Designing a nanobody against a Cro/Cl family regulator

The target was a Cro/Cl family transcriptional regulator from Agarivorans sp. B2Z047, or possibly one domain of it: MGGRIVTIKENPLLALKQAVELLGGQHGAARALETRQGSVWHWINTQKRVPANLAIKLEKATDGKVTRHQLRPDLYPSEEVS

The starting binder was a nanobody of 121 residues: QVQLVESGGGLVQAGGSLRLSCAASGFTSDNYFNHWYRQAPGKEREWVAAISNSSSVIHYADSVKGRFTISRDNAKNTVYLQMNSLKPEDTAVYYCNVVELFSSGKGPKYWGQGTQVTVSA

Backbone model:
Amino acid sequence: MGGRIVTIKENPLLALKQAVELLGGQHGAARALETRQGSVWHWINTQKRVPANLAIKLEKATDGKVTRHQLRPDLYPSEEVS
Amino acid sequence: QVQLVESGGGLVQAGGSLRLSCAASGFTSDNYFNHWYRQAPGKEREWVAAISNSSSVIHYADSVKGRFTISRDNAKNTVYLQMNSLKPEDTAVYYCNVVELFSSGKGPKYWGQGTQVTVSA
Repeated sequence: MGGRIVTIKENPLLALKQAVELLGGQHGAARALETRQGSVWHWINTQKRVPANLAIKLEKATDGKVTRHQLRPDLYPSEEVS
Repeated sequence: QVQLVESGGGLVQAGGSLRLSCAASGFTSDNYFNHWYRQAPGKEREWVAAISNSSSVIHYADSVKGRFTISRDNAKNTVYLQMNSLKPEDTAVYYCNVVELFSSGKGPKYWGQGTQVTVSA
């Protein structure tokens, strides 16, 4: 039994929150991304998404369990071809 | 229901080694990370290390990097913390913790009961 986040719908905030939780909370995510906990708080509470330049790094930090497509569907569409 | 049981703690001289184990039961998913935390008397709980269920992603706290190694045996659902070059400041109760992905972004965190590690000077 396995799989990624069960949500198929694009929800960047939910994806960010799931990645952060998986990494042990905001401090764990900050360490994994080499940034400050306050920046992670800001992304969650203000930006509602991870910064564009950190989507791939966060995906790698979660061992692919939260993908760039889930984190930034505006930049990395997975089911749309244009 | 996930249950976590730590073992392998004990009393050791500074410079010594211990291997902690965290045996898990009740898992039905592979969408999780395992963590080790520790808490010394009078201090806040401190994160130590994390490993993905595939073992391909590993993170360490700076205070233990190079001395501690986290690993796992998926056939036994067991995570290990090999602690080398132990120092008195490593004295703490060590807890294993599992974080699983949930659709809400919030999910239960599972904690073990803890295992005492005491490092004497």

The site was mostly helical. It ran along the target's Q18, E21, L22 and L23, past G24 to R31 and A32, and across to A61, T62 and a loop carrying two opposite charges, D63 and K65. The nanobody set CDR1 in the middle, CDR2 beside the charged loop, and CDR3 toward the target's Q18 and E21.

All the structures and binding effects here were inferred by computation, and none was observed. Numbering is sequential along each chain and follows no antibody scheme. Every swap was in the binder, and each mutant was built on the running best and compared with it.

1. The swap N53→D, in CDR2, was predicted to outperform the starting design by a wide margin. The asparagine had made a hydrogen bond to the target's K65, and the aspartate made a salt bridge to it. That charge pair apparently outweighed both the nearness of the target's negative D63 and the loss of a backbone hydrogen bond from the binder's D30 to the same lysine. This mutant became the running best.

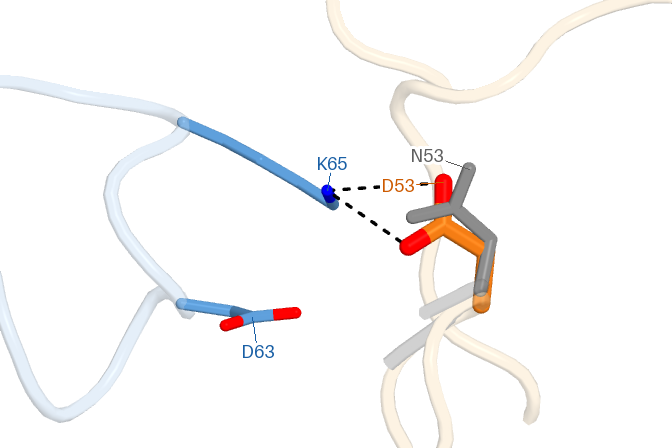
N53→D beside the target's D63 and K65, with the old side chain gray, the new one orange and target residues blue. Dashes in these pictures mark polar contacts in a single prediction; the discussion ignores those that don't recur across predictions.

2. The likely effect of D53→S was that predicted binding got much weaker. Serine offered the target's K65 a hydrogen bond in place of the salt bridge. The binder's F33 also lost touch with that lysine, and its Y37 lost a hydrogen bond to the backbone of the target's G24. D53 stayed.

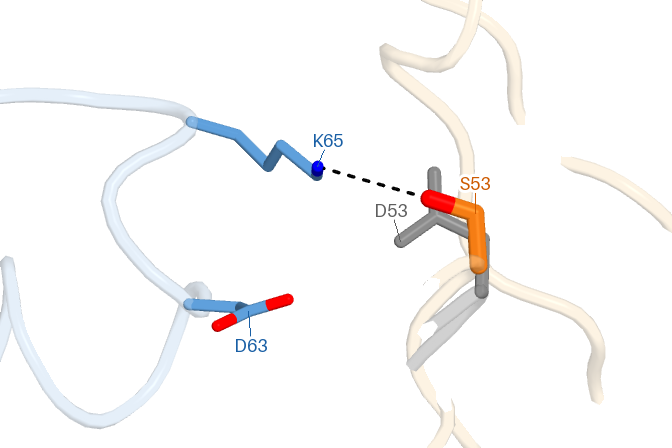
D53→S with the target's D63 and K65.

3. If I had to sum up the prediction for D53→T in a word, it'd be worse, and by a lot. Threonine only grazed the target's K65, while the binder's F33 and V99 lost their packing against the target's K65 and L22, respectively. Three neutral side chains had now trailed aspartate, which suggested that its charge was what mattered. It was retained.

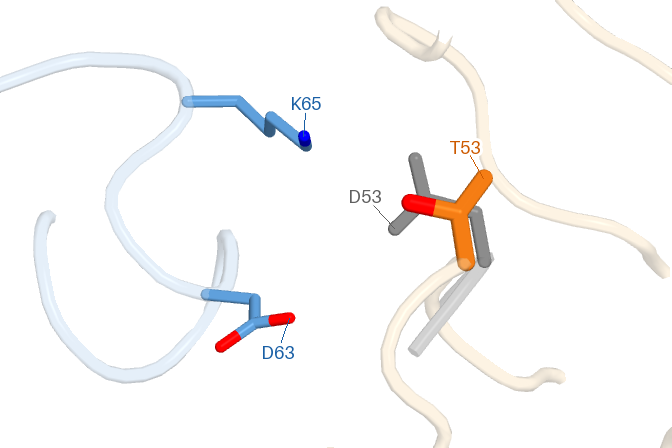
D53→T next to the target's D63 and K65.

4. Y32→E, in CDR1, was predicted to underperform the running best. The tyrosine had brushed the target's L22 and K65, and glutamate kept just a faint contact with the lysine, forming no salt bridge. Perhaps it gave up a little cover for the leucine and got nothing back. Y32 was kept.

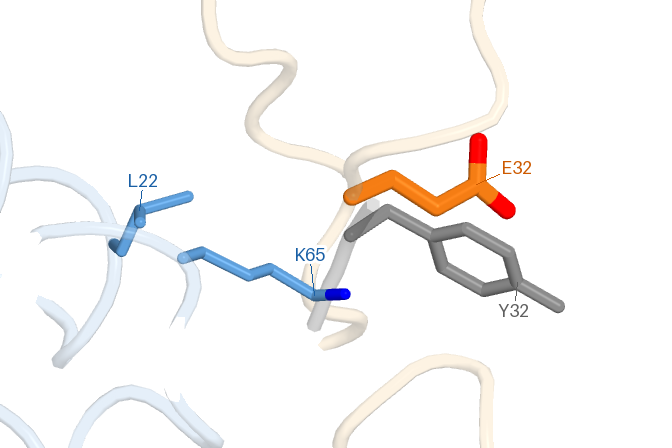
Y32→E with the target's L22 and K65.

5. The likely effect of combining D30→S, S56→D and V57→I was much weaker modelled binding. Beforehand, the binder's D30 and S56 had lightly touched the target's K65 and D63, respectively, and its V57 had rested against the target's A61 and D63. The mutant could not be placed reliably, so there were no new contacts to read. Repulsion between the new aspartate and the target's D63 was plausible, but no swap was isolated. All three were dropped.

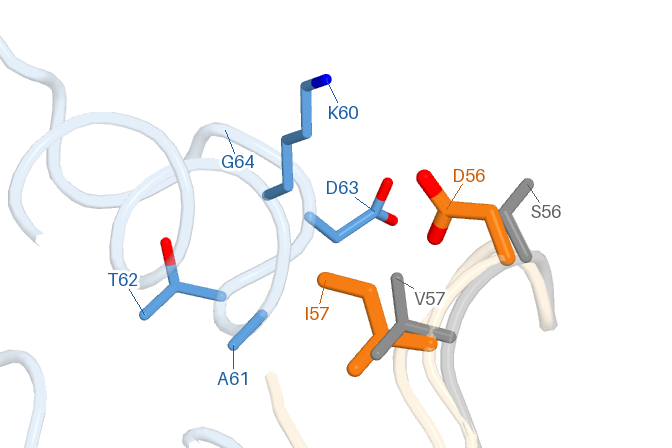
V57→I and S56→D, laid onto the earlier design's pose, with the target's K60 through G64.

6. In a word, the prediction for Y32→Q with S56→D was worse, again by a large margin. The old residues had made only glancing contacts, with the target's L22, K65 and D63, and the mutant had no dependable binding position. Seeing S56→D in both this mutant and the previous one added to the suspicion of charge repulsion, though the tyrosine's removal could also have contributed. Neither swap was kept.

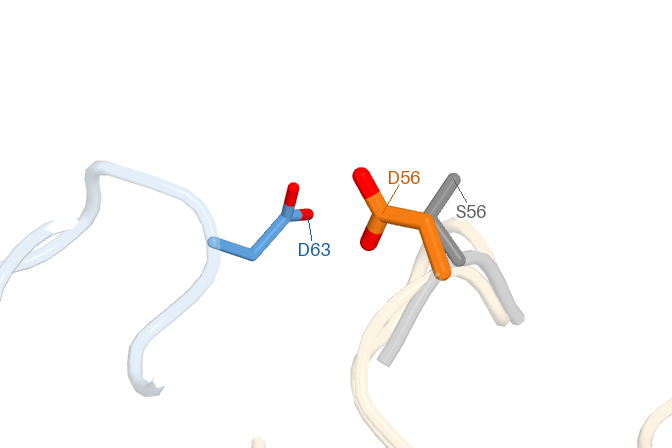
S56→D beside the target's D63.

7. K106→R, in CDR3, was predicted to roughly match the running best. The lysine had no consistent contact with the target, and arginine just reached the target's E21. Although the charges were complementary, so marginal a touch seemed to add little, and K106 stayed.

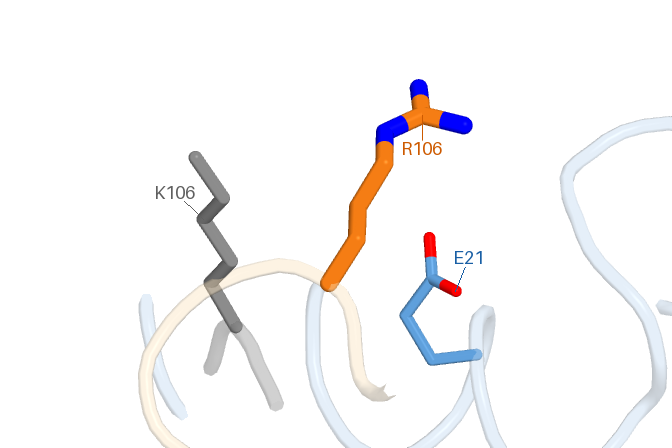
K106→R near the target's E21, with the old binder laid onto the new pose.

8. The likely effect of N31→R, S54→T and S55→G together was that computed binding got stronger. At binder position 31, a faint contact with the target's K65 became real packing, perhaps because arginine's long stem could lie along the lysine despite their like charges. Threonine at 54 preserved serine's hydrogen bond to the target's D63, and position 55 had no steady contact before or after. The credit belonged to the set, and all three went into the running best.

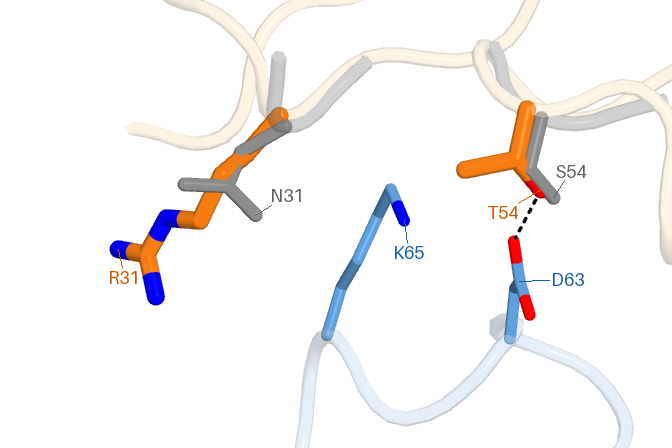
N31→R and S54→T with the target's D63 and K65.

9. If I had to sum up the prediction for K109→R in a word, it'd be worse. Both versions of this CDR3 residue formed a salt bridge with the target's E21, so the contacts did not explain the difference. Keeping the charge was no guarantee of keeping the outcome, and the lysine remained.

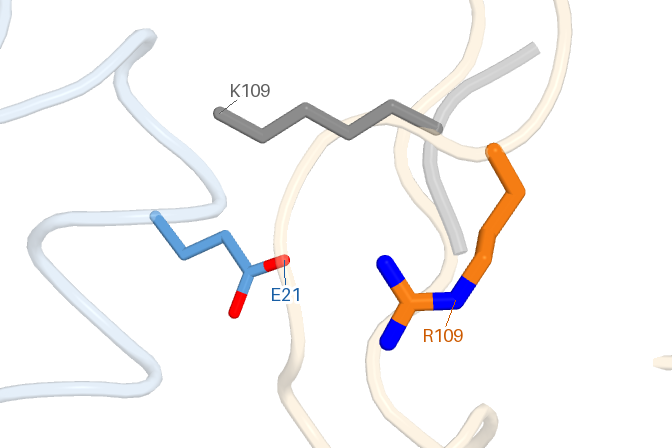
K109→R with the target's E21.

10. S56→R was predicted to stand about level with the running best. Where serine had skimmed the target's D63, arginine lay against it and formed a salt bridge. The chemistry looked attractive, but the cost of ordering a flexible side chain and stripping water from two charges may have offset it. The running best was unchanged.

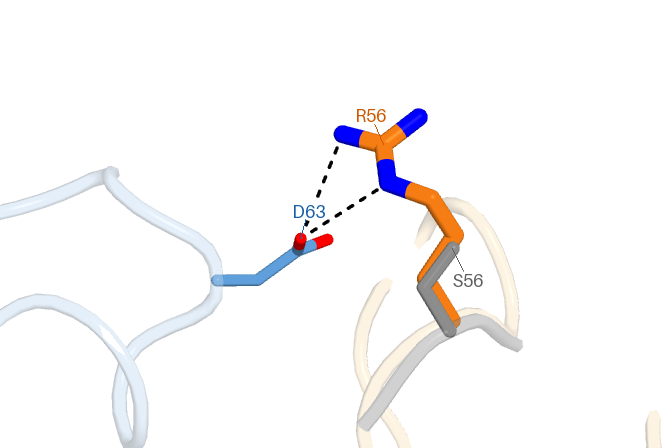
S56→R beside the target's D63.

11. The likely effect of R31→Y, F33→Y and F102→L was that predicted binding got far weaker. The binder's R31 had leaned on the target's K65, and the backbone of its F102 had hydrogen-bonded to the target's Q18. Its F33 had nestled among the target's L22, L23, T62, D63 and K65. No trustworthy arrangement emerged for the mutant. An added hydroxyl might have been awkward in that snug spot, but the blame could not be divided, and the set was discarded.

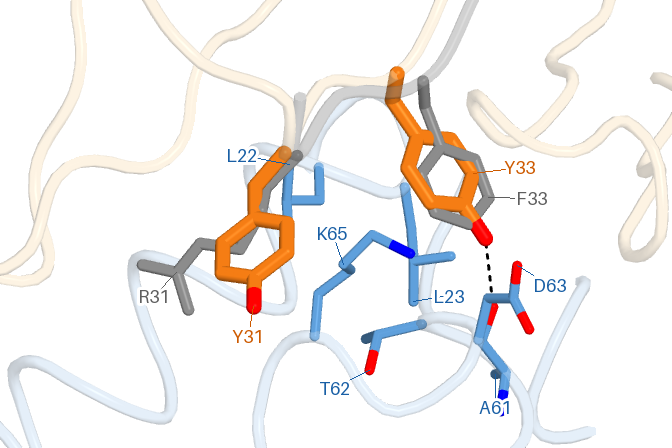
F33→Y and R31→Y with the target's L22, L23, A61, T62, D63 and K65.

12. My word for the computed outcome of E100→R would be worse, and greatly so. This CDR3 glutamate had only brushed the target's L22, and arginine found no steady partner. Yet the whole binder shifted: its F33 came off the target's D63, its Y37 lost the hydrogen bond to the target's G24, and its W47 left the target's R31. The glutamate, which stayed, may have helped hold the loop in shape.

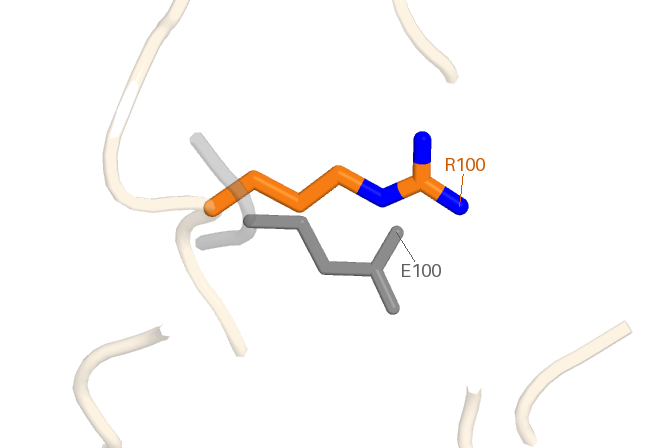
E100→R, with the old binder laid onto the new pose and no target residue near enough to draw.

13. G107→L, in CDR3, was predicted to outperform the running best. Glycine had made no lasting contact, whereas leucine settled against the target's Q18 and E21, probably covering the nonpolar stems of those polar side chains. The binder's D62 also gained packing against the target's R31. In exchange, the binder's V99 left the target's E21, and its F102 lost the backbone hydrogen bond to the target's Q18. L107 was carried forward.

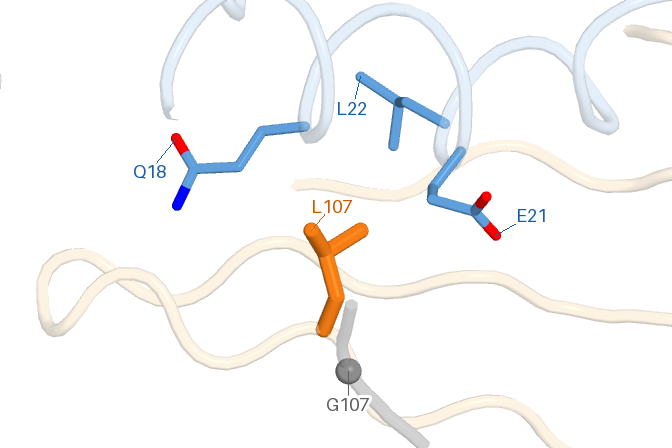
G107→L with the target's Q18, E21 and L22.

14. The likely effect of S52→T, in CDR2, was that modelled binding got much weaker. Threonine kept both the hydrogen bond and the packing that serine had made with the target's D63, but the binder's F33 lost its own contact with that aspartate. One extra methyl group may have been enough to crowd this corner. S52 stayed.

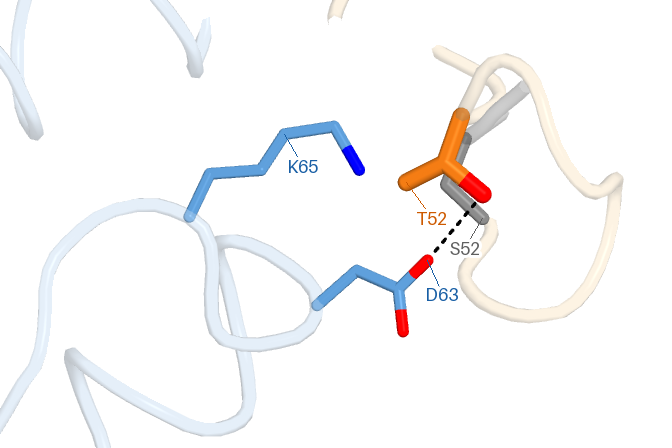
S52→T with the target's D63 and K65.

15. If I had to give the prediction for S52→H one word, it'd be worse, by a long way. Serine's close fit against the target's D63 gave way to a complex with no reliable geometry. As with threonine, the simplest reading was a lack of room, and serine was kept.

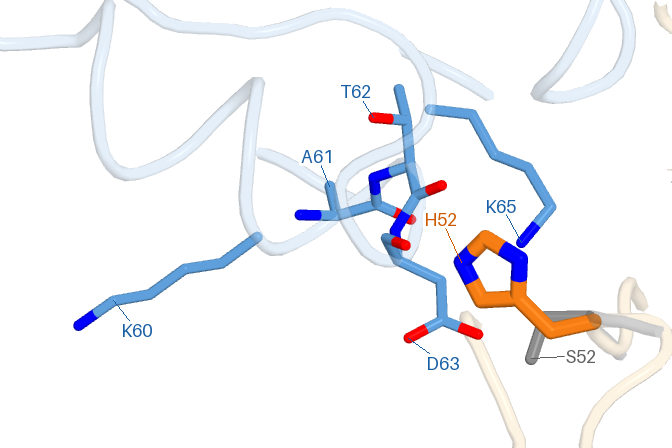
S52→H, laid onto the earlier design's pose, with the target's K60 through D63 and K65.

16. F33→T was predicted to fall far short of the running best. The phenylalanine had spanned the site, from the target's L22 and L23 to its T62, D63 and K65, and with threonine there the binder's placement became uncertain. A small polar side chain presumably could not replace that broad hydrophobic face. F33 remained.

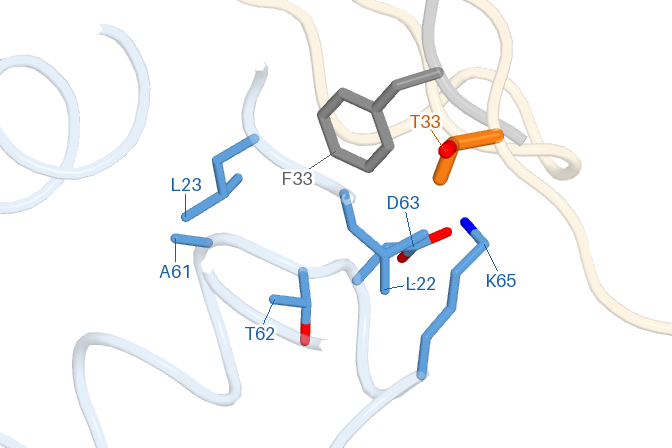
F33→T among the target's L22, L23, A61, T62, D63 and K65.

17. The likely effect of S52→R with H59→N was far weaker predicted binding. The pair removed the serine that bonded to the target's D63, along with a histidine that lay against the target's A32 and A61 and hydrogen-bonded to the latter's backbone. The mutant could not be positioned with confidence. Crowding at binder position 52 would fit the earlier swaps there, leaving the effect of H59→N unknown. Both were dropped.

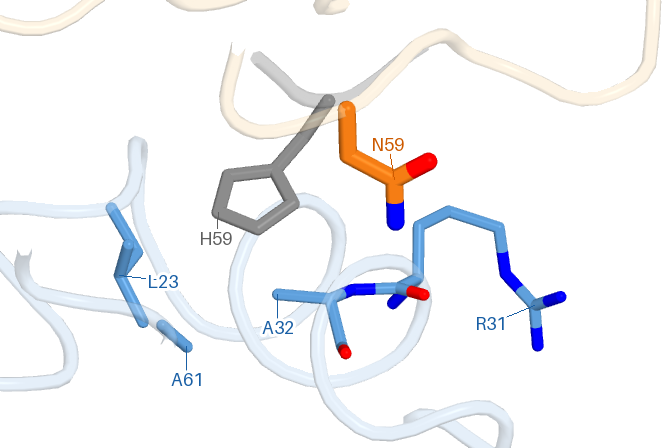
H59→N, laid onto the earlier design's pose, with the target's L23, R31, A32 and A61.

18. In a word, the prediction for H35→K was neutral. Both CDR1 side chains hydrogen-bonded to the backbone of the target's L22. Packing moved from the target's L23 to its G24, which the binder's W47 now also met. It looked like an even trade around a preserved hydrogen bond, and H35 stayed.

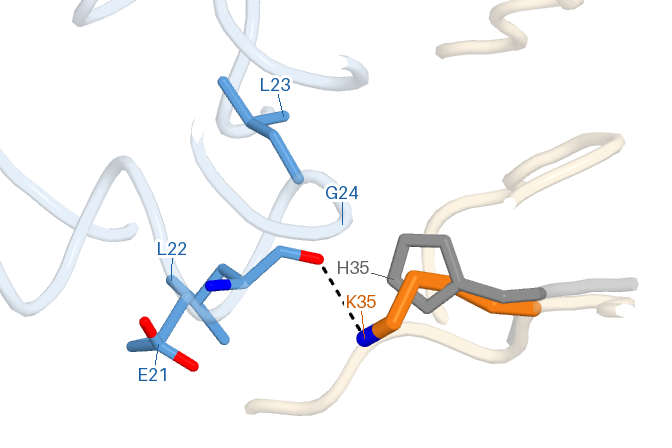
H35→K with the target's E21, L22, L23 and G24.

19. N34→D with S56→R was predicted to outperform the running best. Arginine again replaced a light touch on the target's D63 with packing and a salt bridge, while CDR1 position 34 had no steady target contact in either form. S56→R alone had been neutral on an earlier background, so the gain might have come from an indirect effect of the aspartate, from the pairing, or from the changed background. The contacts could not settle it. Both swaps were kept.

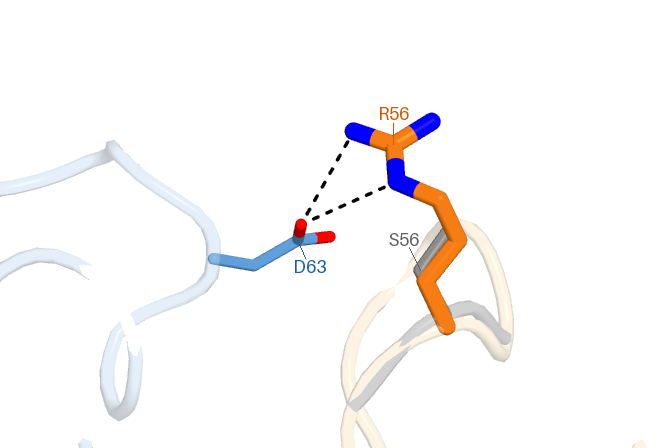
S56→R next to the target's D63.

That mutant was the best overall, and was predicted to be far better than the start. It carried N31→R, N34→D, N53→D, S54→T, S55→G, S56→R and G107→L.

Its sequence was: QVQLVESGGGLVQAGGSLRLSCAASGFTSDRYFDHWYRQAPGKEREWVAAISDTGRVIHYADSVKGRFTISRDNAKNTVYLQMNSLKPEDTAVYYCNVVELFSSGKLPKYWGQGTQVTVSA

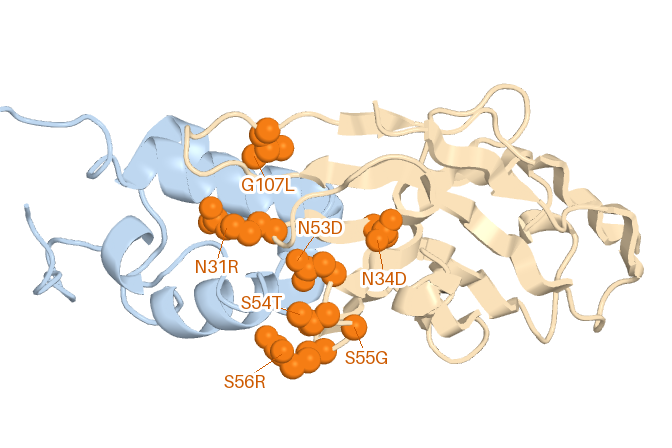
The whole final complex, with the target pale blue, the binder pale orange and side chains that differ from the start as orange spheres.

So what did this target want from a binder? At the center, the predictions favored phenylalanine at binder position 33, reaching from the target's L22 and L23 to the charged loop. They favored aspartate at 53 to pair with the target's K65, the one large single gain. Around the target's D63, they favored a small serine at 52, accompanied by a hydroxyl at 54 and by arginine at 56, whose benefit appeared only alongside the binder's D34.

On the other flank, the predictions favored leucine at binder position 107 against the target's Q18 and E21, and lysine over arginine at 109. Histidine and lysine served about equally at 35 as hydrogen-bond donors to the target's backbone. The final model also drew on the binder's R31, V57, H59, V99 and L101, its G105 backbone, and its framework Y37, W47 and D62, the last in a salt bridge with the target's R31. None of these was tested alone.

The predictions argued against enlarging binder residue 52, neutralizing 53, trading the ring at 33 for a small polar group, or putting glutamate at 32, and more tentatively against an acid at 56. They also disfavored arginine in place of the binder's E100, even though that glutamate scarcely met the target.